The site on this target, a TnsA-like heteromeric transposase endonuclease subunit from Microbacterium, mixes aromatic rings with charges of both signs. A binder has to cover the rings while giving the nearby arginines and glutamates suitable partners.

Target sequence: MQPMSLMGAAAVQIRGRDDSVSVTELSLLTLPAFDAATPWRRFRAYRGQRHYSGSYWSATMESLVGYESRLELANLLGEDFDPSTVWILSQPFLVEGRDGSRKRRHVPDYLVERTGGRACVIDVKPAALLSDPKIAAALTWSGQLVESIGWDYVVLSEPEPVRLSNLKFLAGYRRAFQFAPVEVEAVRLSVQEPMTFGQACRVGAAQLAEPEYARGIVLHLLWAGRLTTDLSAPLASTAIVEPAW

Starting minibinder: RRRKLTVEEILAQVKEIVDRVEELIRRGEGNSDEVRDRLAGLRRIARDMLKDHPEESEAVYEAVRELERARQ

In silico complex, binder last:
């Protein structure tokens, strides 16, 4: 039997861990369909390829998540940092359907689950390309399909440069397994009110048998959202950090 | 959901950390706070996460020693 997309409904294809492909109607799609899903494109680096692709160890997933450009990586980093993001999959599915008389097919860059169980589909596009009518029409079509099933749809572009720089730096501290949980909690509890980053490192160090671990732990707490700071400004010794809430 | 990392997964992350430290050293930033933090993190991984895997733990300590020599 032909996919139902030939009858005017959008069809979704999902690649499983065994490289098998499952097909469903868009209207029946739910997050559990992705429990065993892998990235749709069987992408391999080829000699002469100019686009950067790779794998990023996600703190959210505690495993590798793929990306196909530096801009995709930059936005993946933001999702991994966001405390409301609880699950991430790159290239989650292929959707095919009609946009008026036109047939379209698309593989979104990311599918994420937010706290509260809400699904969000993410496409990443350089801001300069958003004014191209062909690209805008394709993104509008994708958004209409995704929103038709009650999921959120967003198009992400270049992050603000200072924030991105801070997130790249903090990401070096995202790996919770580098830190002893007892020490992380002791340092966290030592920062009970707003103070400078330098002060937080000093009061944290006082809690530890090995004070040299304190700075990394404070930065890990900032990555994990247990401490917060203004990421729109460079993170310096004088930056104010404070307990989350 | 939440699972324990395998030794292979831990070592892959160690390689990423080592690669970053090597890059910082090449830029002349071997005495930066970031390098110190990352070397401390590697020692913690070797001591705590690899405590039941003495050969792998020693390989990570050796990598730390090599990075310490290189950043001088």

All structures were computed, and each change in binding reflects how a structure prediction model rated the interface, with nothing measured.

The binder's first helix met target R174 and R175 through E16. Along its second helix, D33 and D37 paired with target R215, while R43, R44 and R47 reached the target's glutamates. The starting minibinder served as the initial working design.

## Variant 1

R3Q, D33N, R43Y and I45L together scored below the working design. Neutralizing binder positions 33 and 43 removed salt bridges to target R215 and E212, and L45 kept target F177 but lost Q178. The missing charge pairs may have contributed.

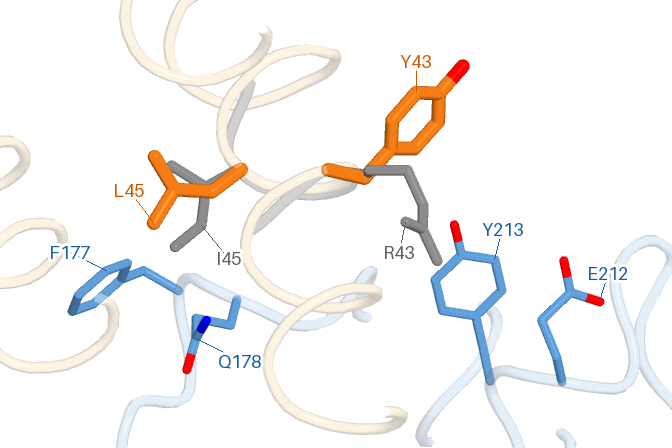
I45L and R43Y near target F177, Q178, E212 and Y213, with old side chains gray, new ones orange and target residues blue. These views use one predicted model apiece and draw its polar contacts as dashes; the text goes by what most predictions agree on, which may be fewer bonds.

## Variant 2

With L5F, E16D, D37E and I45G, the design was expected to be a much weaker binder. No reliable pose emerged, so new contacts could not be read. Glycine removed the side chain that had rested on target F177 and Q178, and may also have loosened the helix.

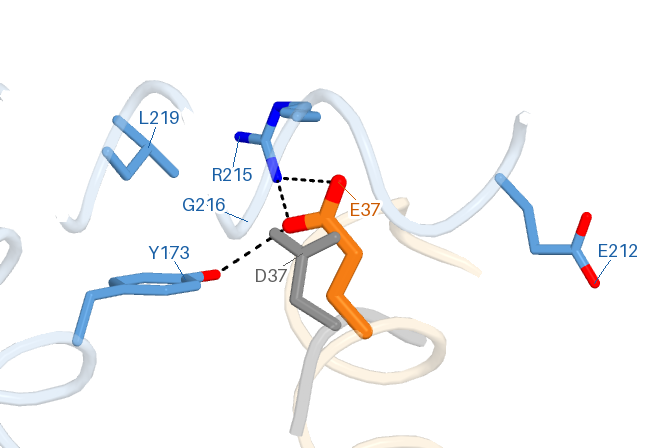
D37E with target Y173, E212 and R215.

## Variant 3

The combination R3H, Q13E, E16I and I45S was computed to be strongly unfavorable. Binder E13 gained a salt bridge to target R175, but I16 gave up those to R174 and R175, and S45 only grazed target F177 and Q178. The new charge pair apparently could not offset the losses.

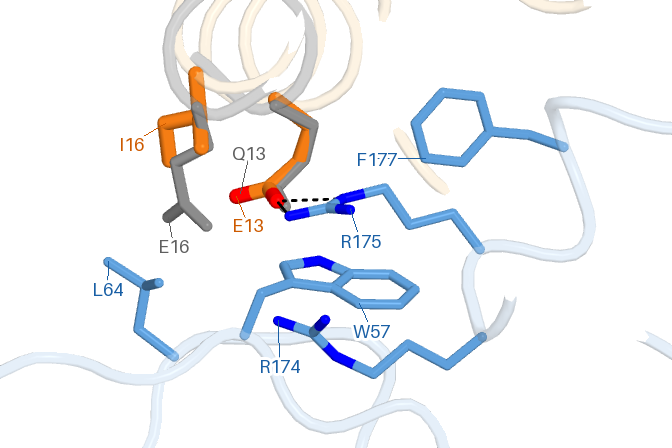
Q13E and E16I with target W57, R174, R175 and F177.

## Variant 4

I17L, A40L and R47Y gave a better predicted binder, which became the working design. Where alanine had touched only target Y213, L40 lay against both E212 and Y213 and made a backbone hydrogen bond to the tyrosine. Binder L17 added target Q178. The extra packing plausibly outweighed the salt bridges lost from binder positions 43 and 47.

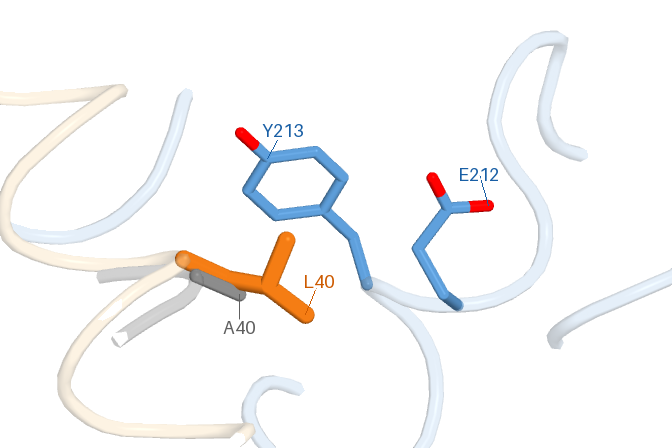
A40L with target E212 and Y213.

## Variant 5

R3Y, E16N and D33Q were jointly predicted to be deleterious. Binder N16 reduced a salt bridge with target R175 to a hydrogen bond, and Q33 touched target R215 without pairing with its charge. Amides seemed poor substitutes for acids beside these arginines.

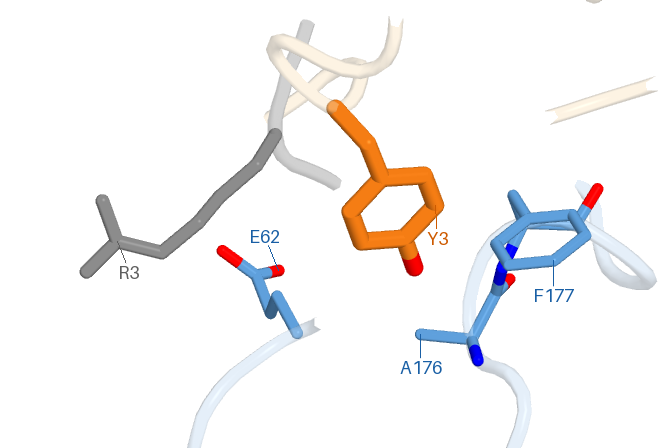
R3Y with target E62, A176 and F177.

## Variant 6

R2F, R3M and L5F were predicted to be about neutral and were not kept. Binder F5 reached target W57 and E62 as well as F177, while F2 and M3 found no lasting partner. The wider contact brought no evident gain.

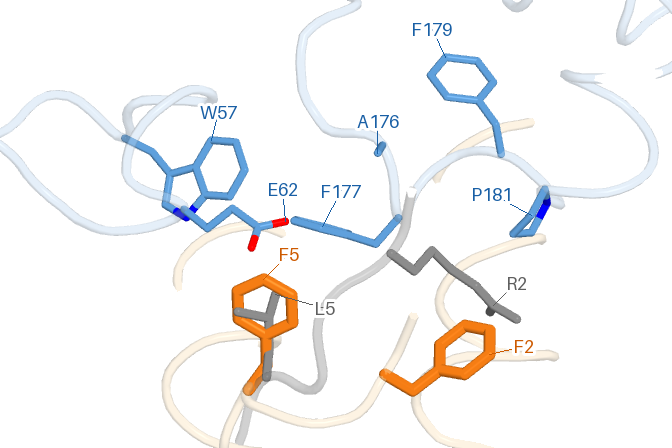
L5F and R2F with target W57, E62 and F177.

## Variant 7

The variant carrying R2Y, D37W and R44K scored far below the working design, and the model could not place it with confidence. Binder D37 had bonded to target Y173 and R215, and R44 had bridged target E183 and E210. Tryptophan lacks the acid's charge and lysine the broad guanidinium group, so either may have disrupted a polar anchor.

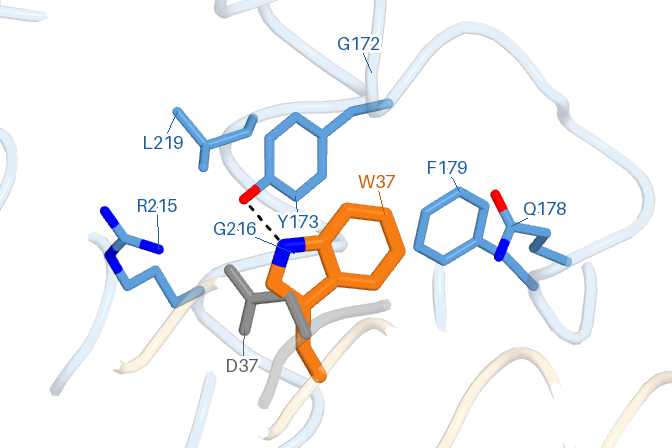
D37W with target Y173, R215 and G216.

## Variant 8

Q13G, R38H, G41M and Y47R were computed to be favorable and were all carried forward. Binder R38 had sat near the like charge of target R175, whereas H38 rested on target G172 and Y173. Binder M41 packed against target Q178 and F179, where glycine had offered almost nothing, and the restored R47 paired again with target E210. These gains presumably outweighed the loss of Q13's contacts with target W57, R175 and F177.

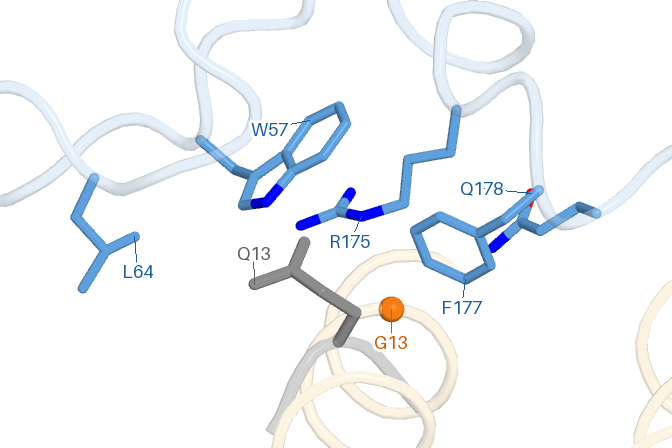
Q13G with target W57, R175 and F177.

## Variant 9

R3N, L17W, L40V and R47E made a poorer predicted binder. W17 gained a hydrogen bond to the backbone of target G172, but V40 lost the one to target Y213. Binder positions 44 and 47 both stopped pairing with target E210, which a newly placed acid might repel.

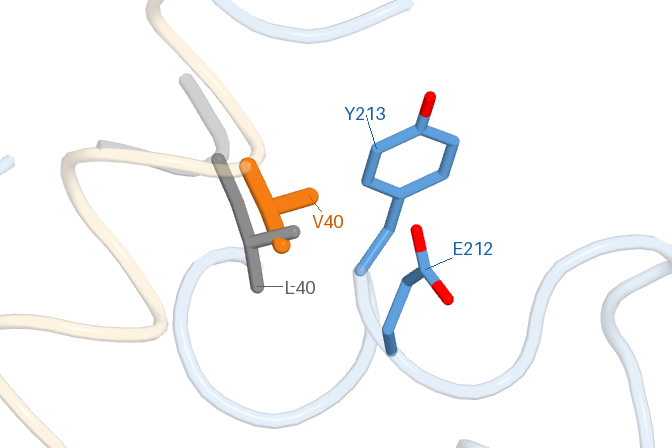
L40V with target E212 and Y213.

## Variant 10

Together, R2K, E34F, D37E and L40N were predicted to be strongly deleterious. The pose shifted, and binder F34 lay on target G172 and Y173 instead of F169. Binder E37 kept its polar bonds but no longer packed on target Y173, while N40 lost target E212 and the backbone bond to Y213.

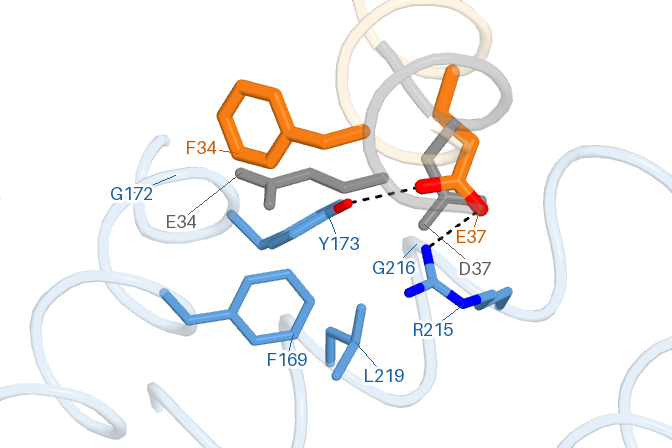
D37E and E34F with target F169, Y173 and R215.

## Variant 11

After R2K, E16D, L40F and M41E, the design scored well below the working design. Binder D16 and F40 kept their partners, though the backbone bond to target Y213 disappeared. Binder E41 hydrogen-bonded to target Q178 but put a charge against target Y173 and F179, where the cost of shedding water may have been high.

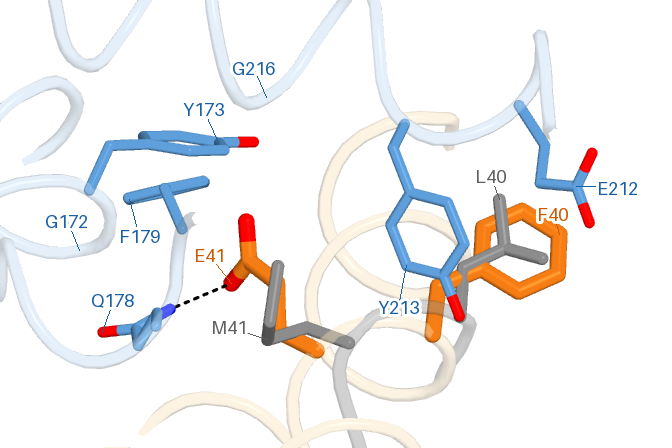
M41E and L40F with target Q178, F179, E212 and Y213.

## Variant 12

R3P, D33T and E34Y produced what was expected to be a far weaker binder. T33 nearly let go of target R215, while Y34 spread over target F169, G172 and Y173. The contacts did not account for so large a drop, although two acids had been removed near target R215.

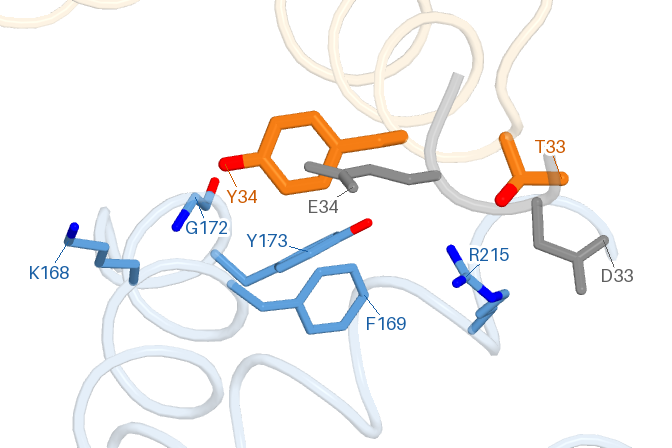
E34Y and D33T with target F169, Y173 and R215.

## Variant 13

The set L17M, D33N, E34L and M41V was computed to be very unfavorable. Binder V41, shorter than methionine, touched target Q178 but no longer F179. N33 and L34 kept their target neighbors, yet the same two negative charges were gone, so reach and charge could both have mattered.

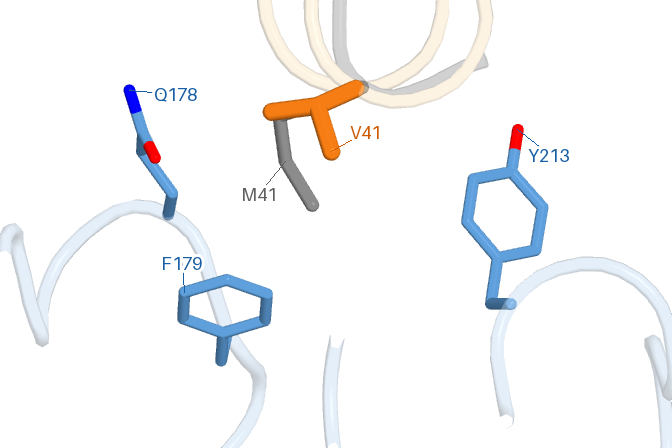
M41V with target Q178, F179 and Y213.

## Variant 14

R1W, E34N and R36N yielded a much poorer predicted binder. N34 stayed on target F169 and added a hydrogen bond to R215. Only faint contacts vanished at binder positions 1 and 36, though binder M49 also left target F177. These small changes did not readily explain the result.

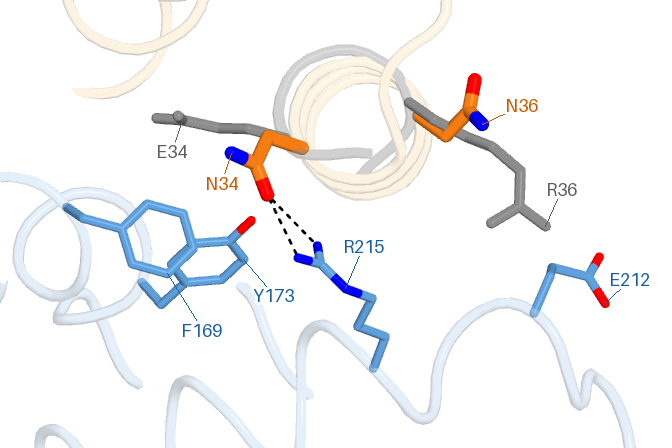
E34N and R36N with target F169, E212 and R215.

## Variant 15

D33N, R43A and R44M scored far below the working design. Binder M44 touched target Q178 but could not replace the arginine's salt bridges to E183 and E210 or its packing on Y213. Binder L40 also lost its backbone bond. Leaving the target's acids with fewer partners was a likely cost.

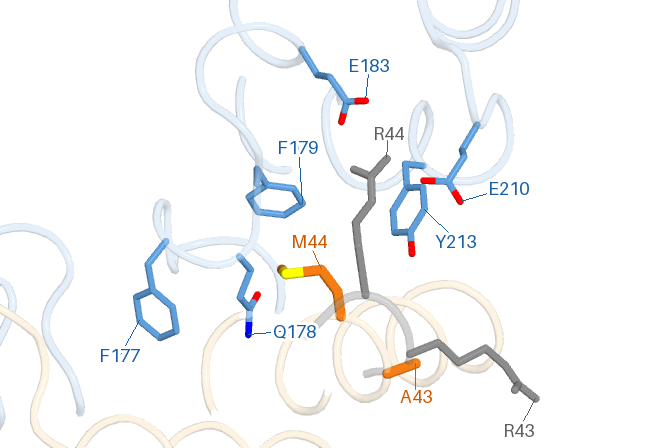
R44M and R43A with target E183, E210 and Y213.

## Variant 16

R1K, H38E and L40Y were predicted to be highly deleterious as a group. Binder E38 only brushed target G172 and lost Y173, suggesting that a ring suited this spot better. Binder Y40 still lay on target E212 and Y213, but without the backbone hydrogen bond.

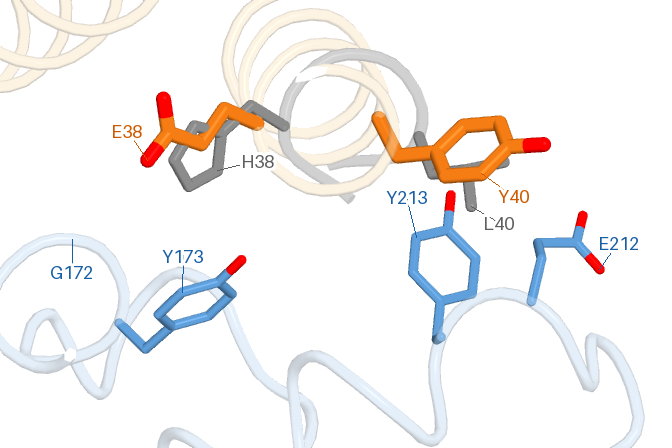
L40Y and H38E with target G172, Y173, E212 and Y213.

## Variant 17

With I10F, D33E, D37E and L40I, the design was expected to be a weaker binder. Both new glutamates paired with target R215, and binder F10 packed on target F177. The pose moved, however, and binder L5, E34 and H38 lost contacts with target F177, F169 and G172, respectively. The longer acids may have displaced the helix, and I40 lacked leucine's backbone bond.

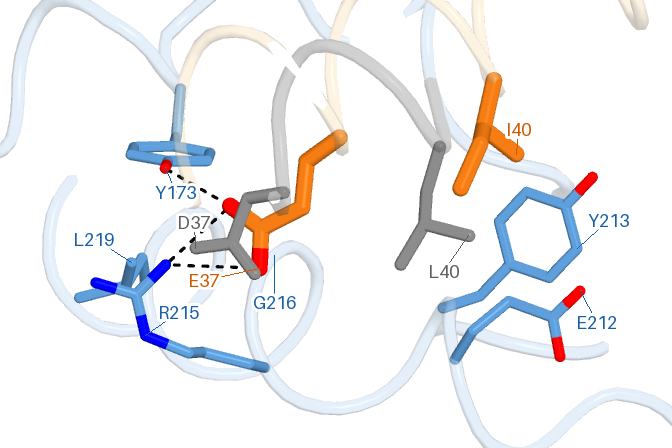
D37E and L40I with target Y173, Y213 and R215.

## What the predictions favor

Variant 8 was the best overall. It differed from the start by Q13G, I17L, R38H, A40L and G41M, had a confidently modelled interface, and was a far better predicted binder.

Final sequence: RRRKLTVEEILAGVKELVDRVEELIRRGEGNSDEVRDHLLMLRRIARDMLKDHPEESEAVYEAVRELERARQ

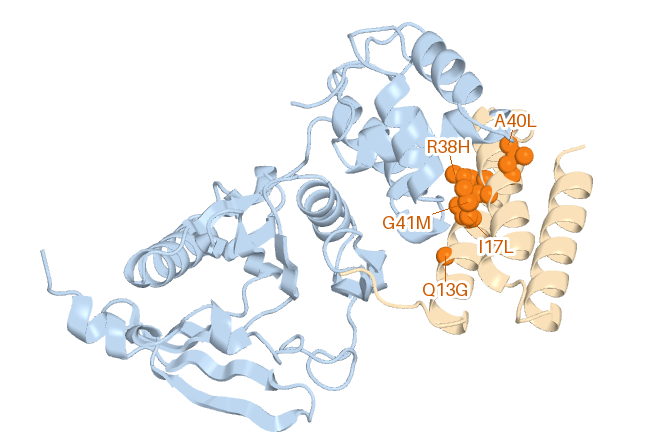
The final complex, with the target pale blue, the binder pale orange and side chains that differ from the start as orange spheres.

Because mutations always came in groups, each preference is an inference. The predictions favor charge matching: binder E16 for target R174 and R175, D37 for target R215 and Y173, R44 for target E183 and E210, and R47 for target E210. They also favor keeping binder D33 and E34, beside target R215 and F169.

Among these charges, the preferred binder packs with H38 on target G172 and Y173, L40 on target E212 and Y213, and a long, nonpolar M41 on target Q178 and F179. Binder L5, I45 and M49 cover target F177 and Q178. Every replacement for L40 lost its backbone hydrogen bond, whether smaller, branched differently or aromatic.

The predictions argue against removing the paired charges, enlarging binder D37, placing acids at binder positions 38, 41 or 47, and shrinking the side chains at 41 or 45.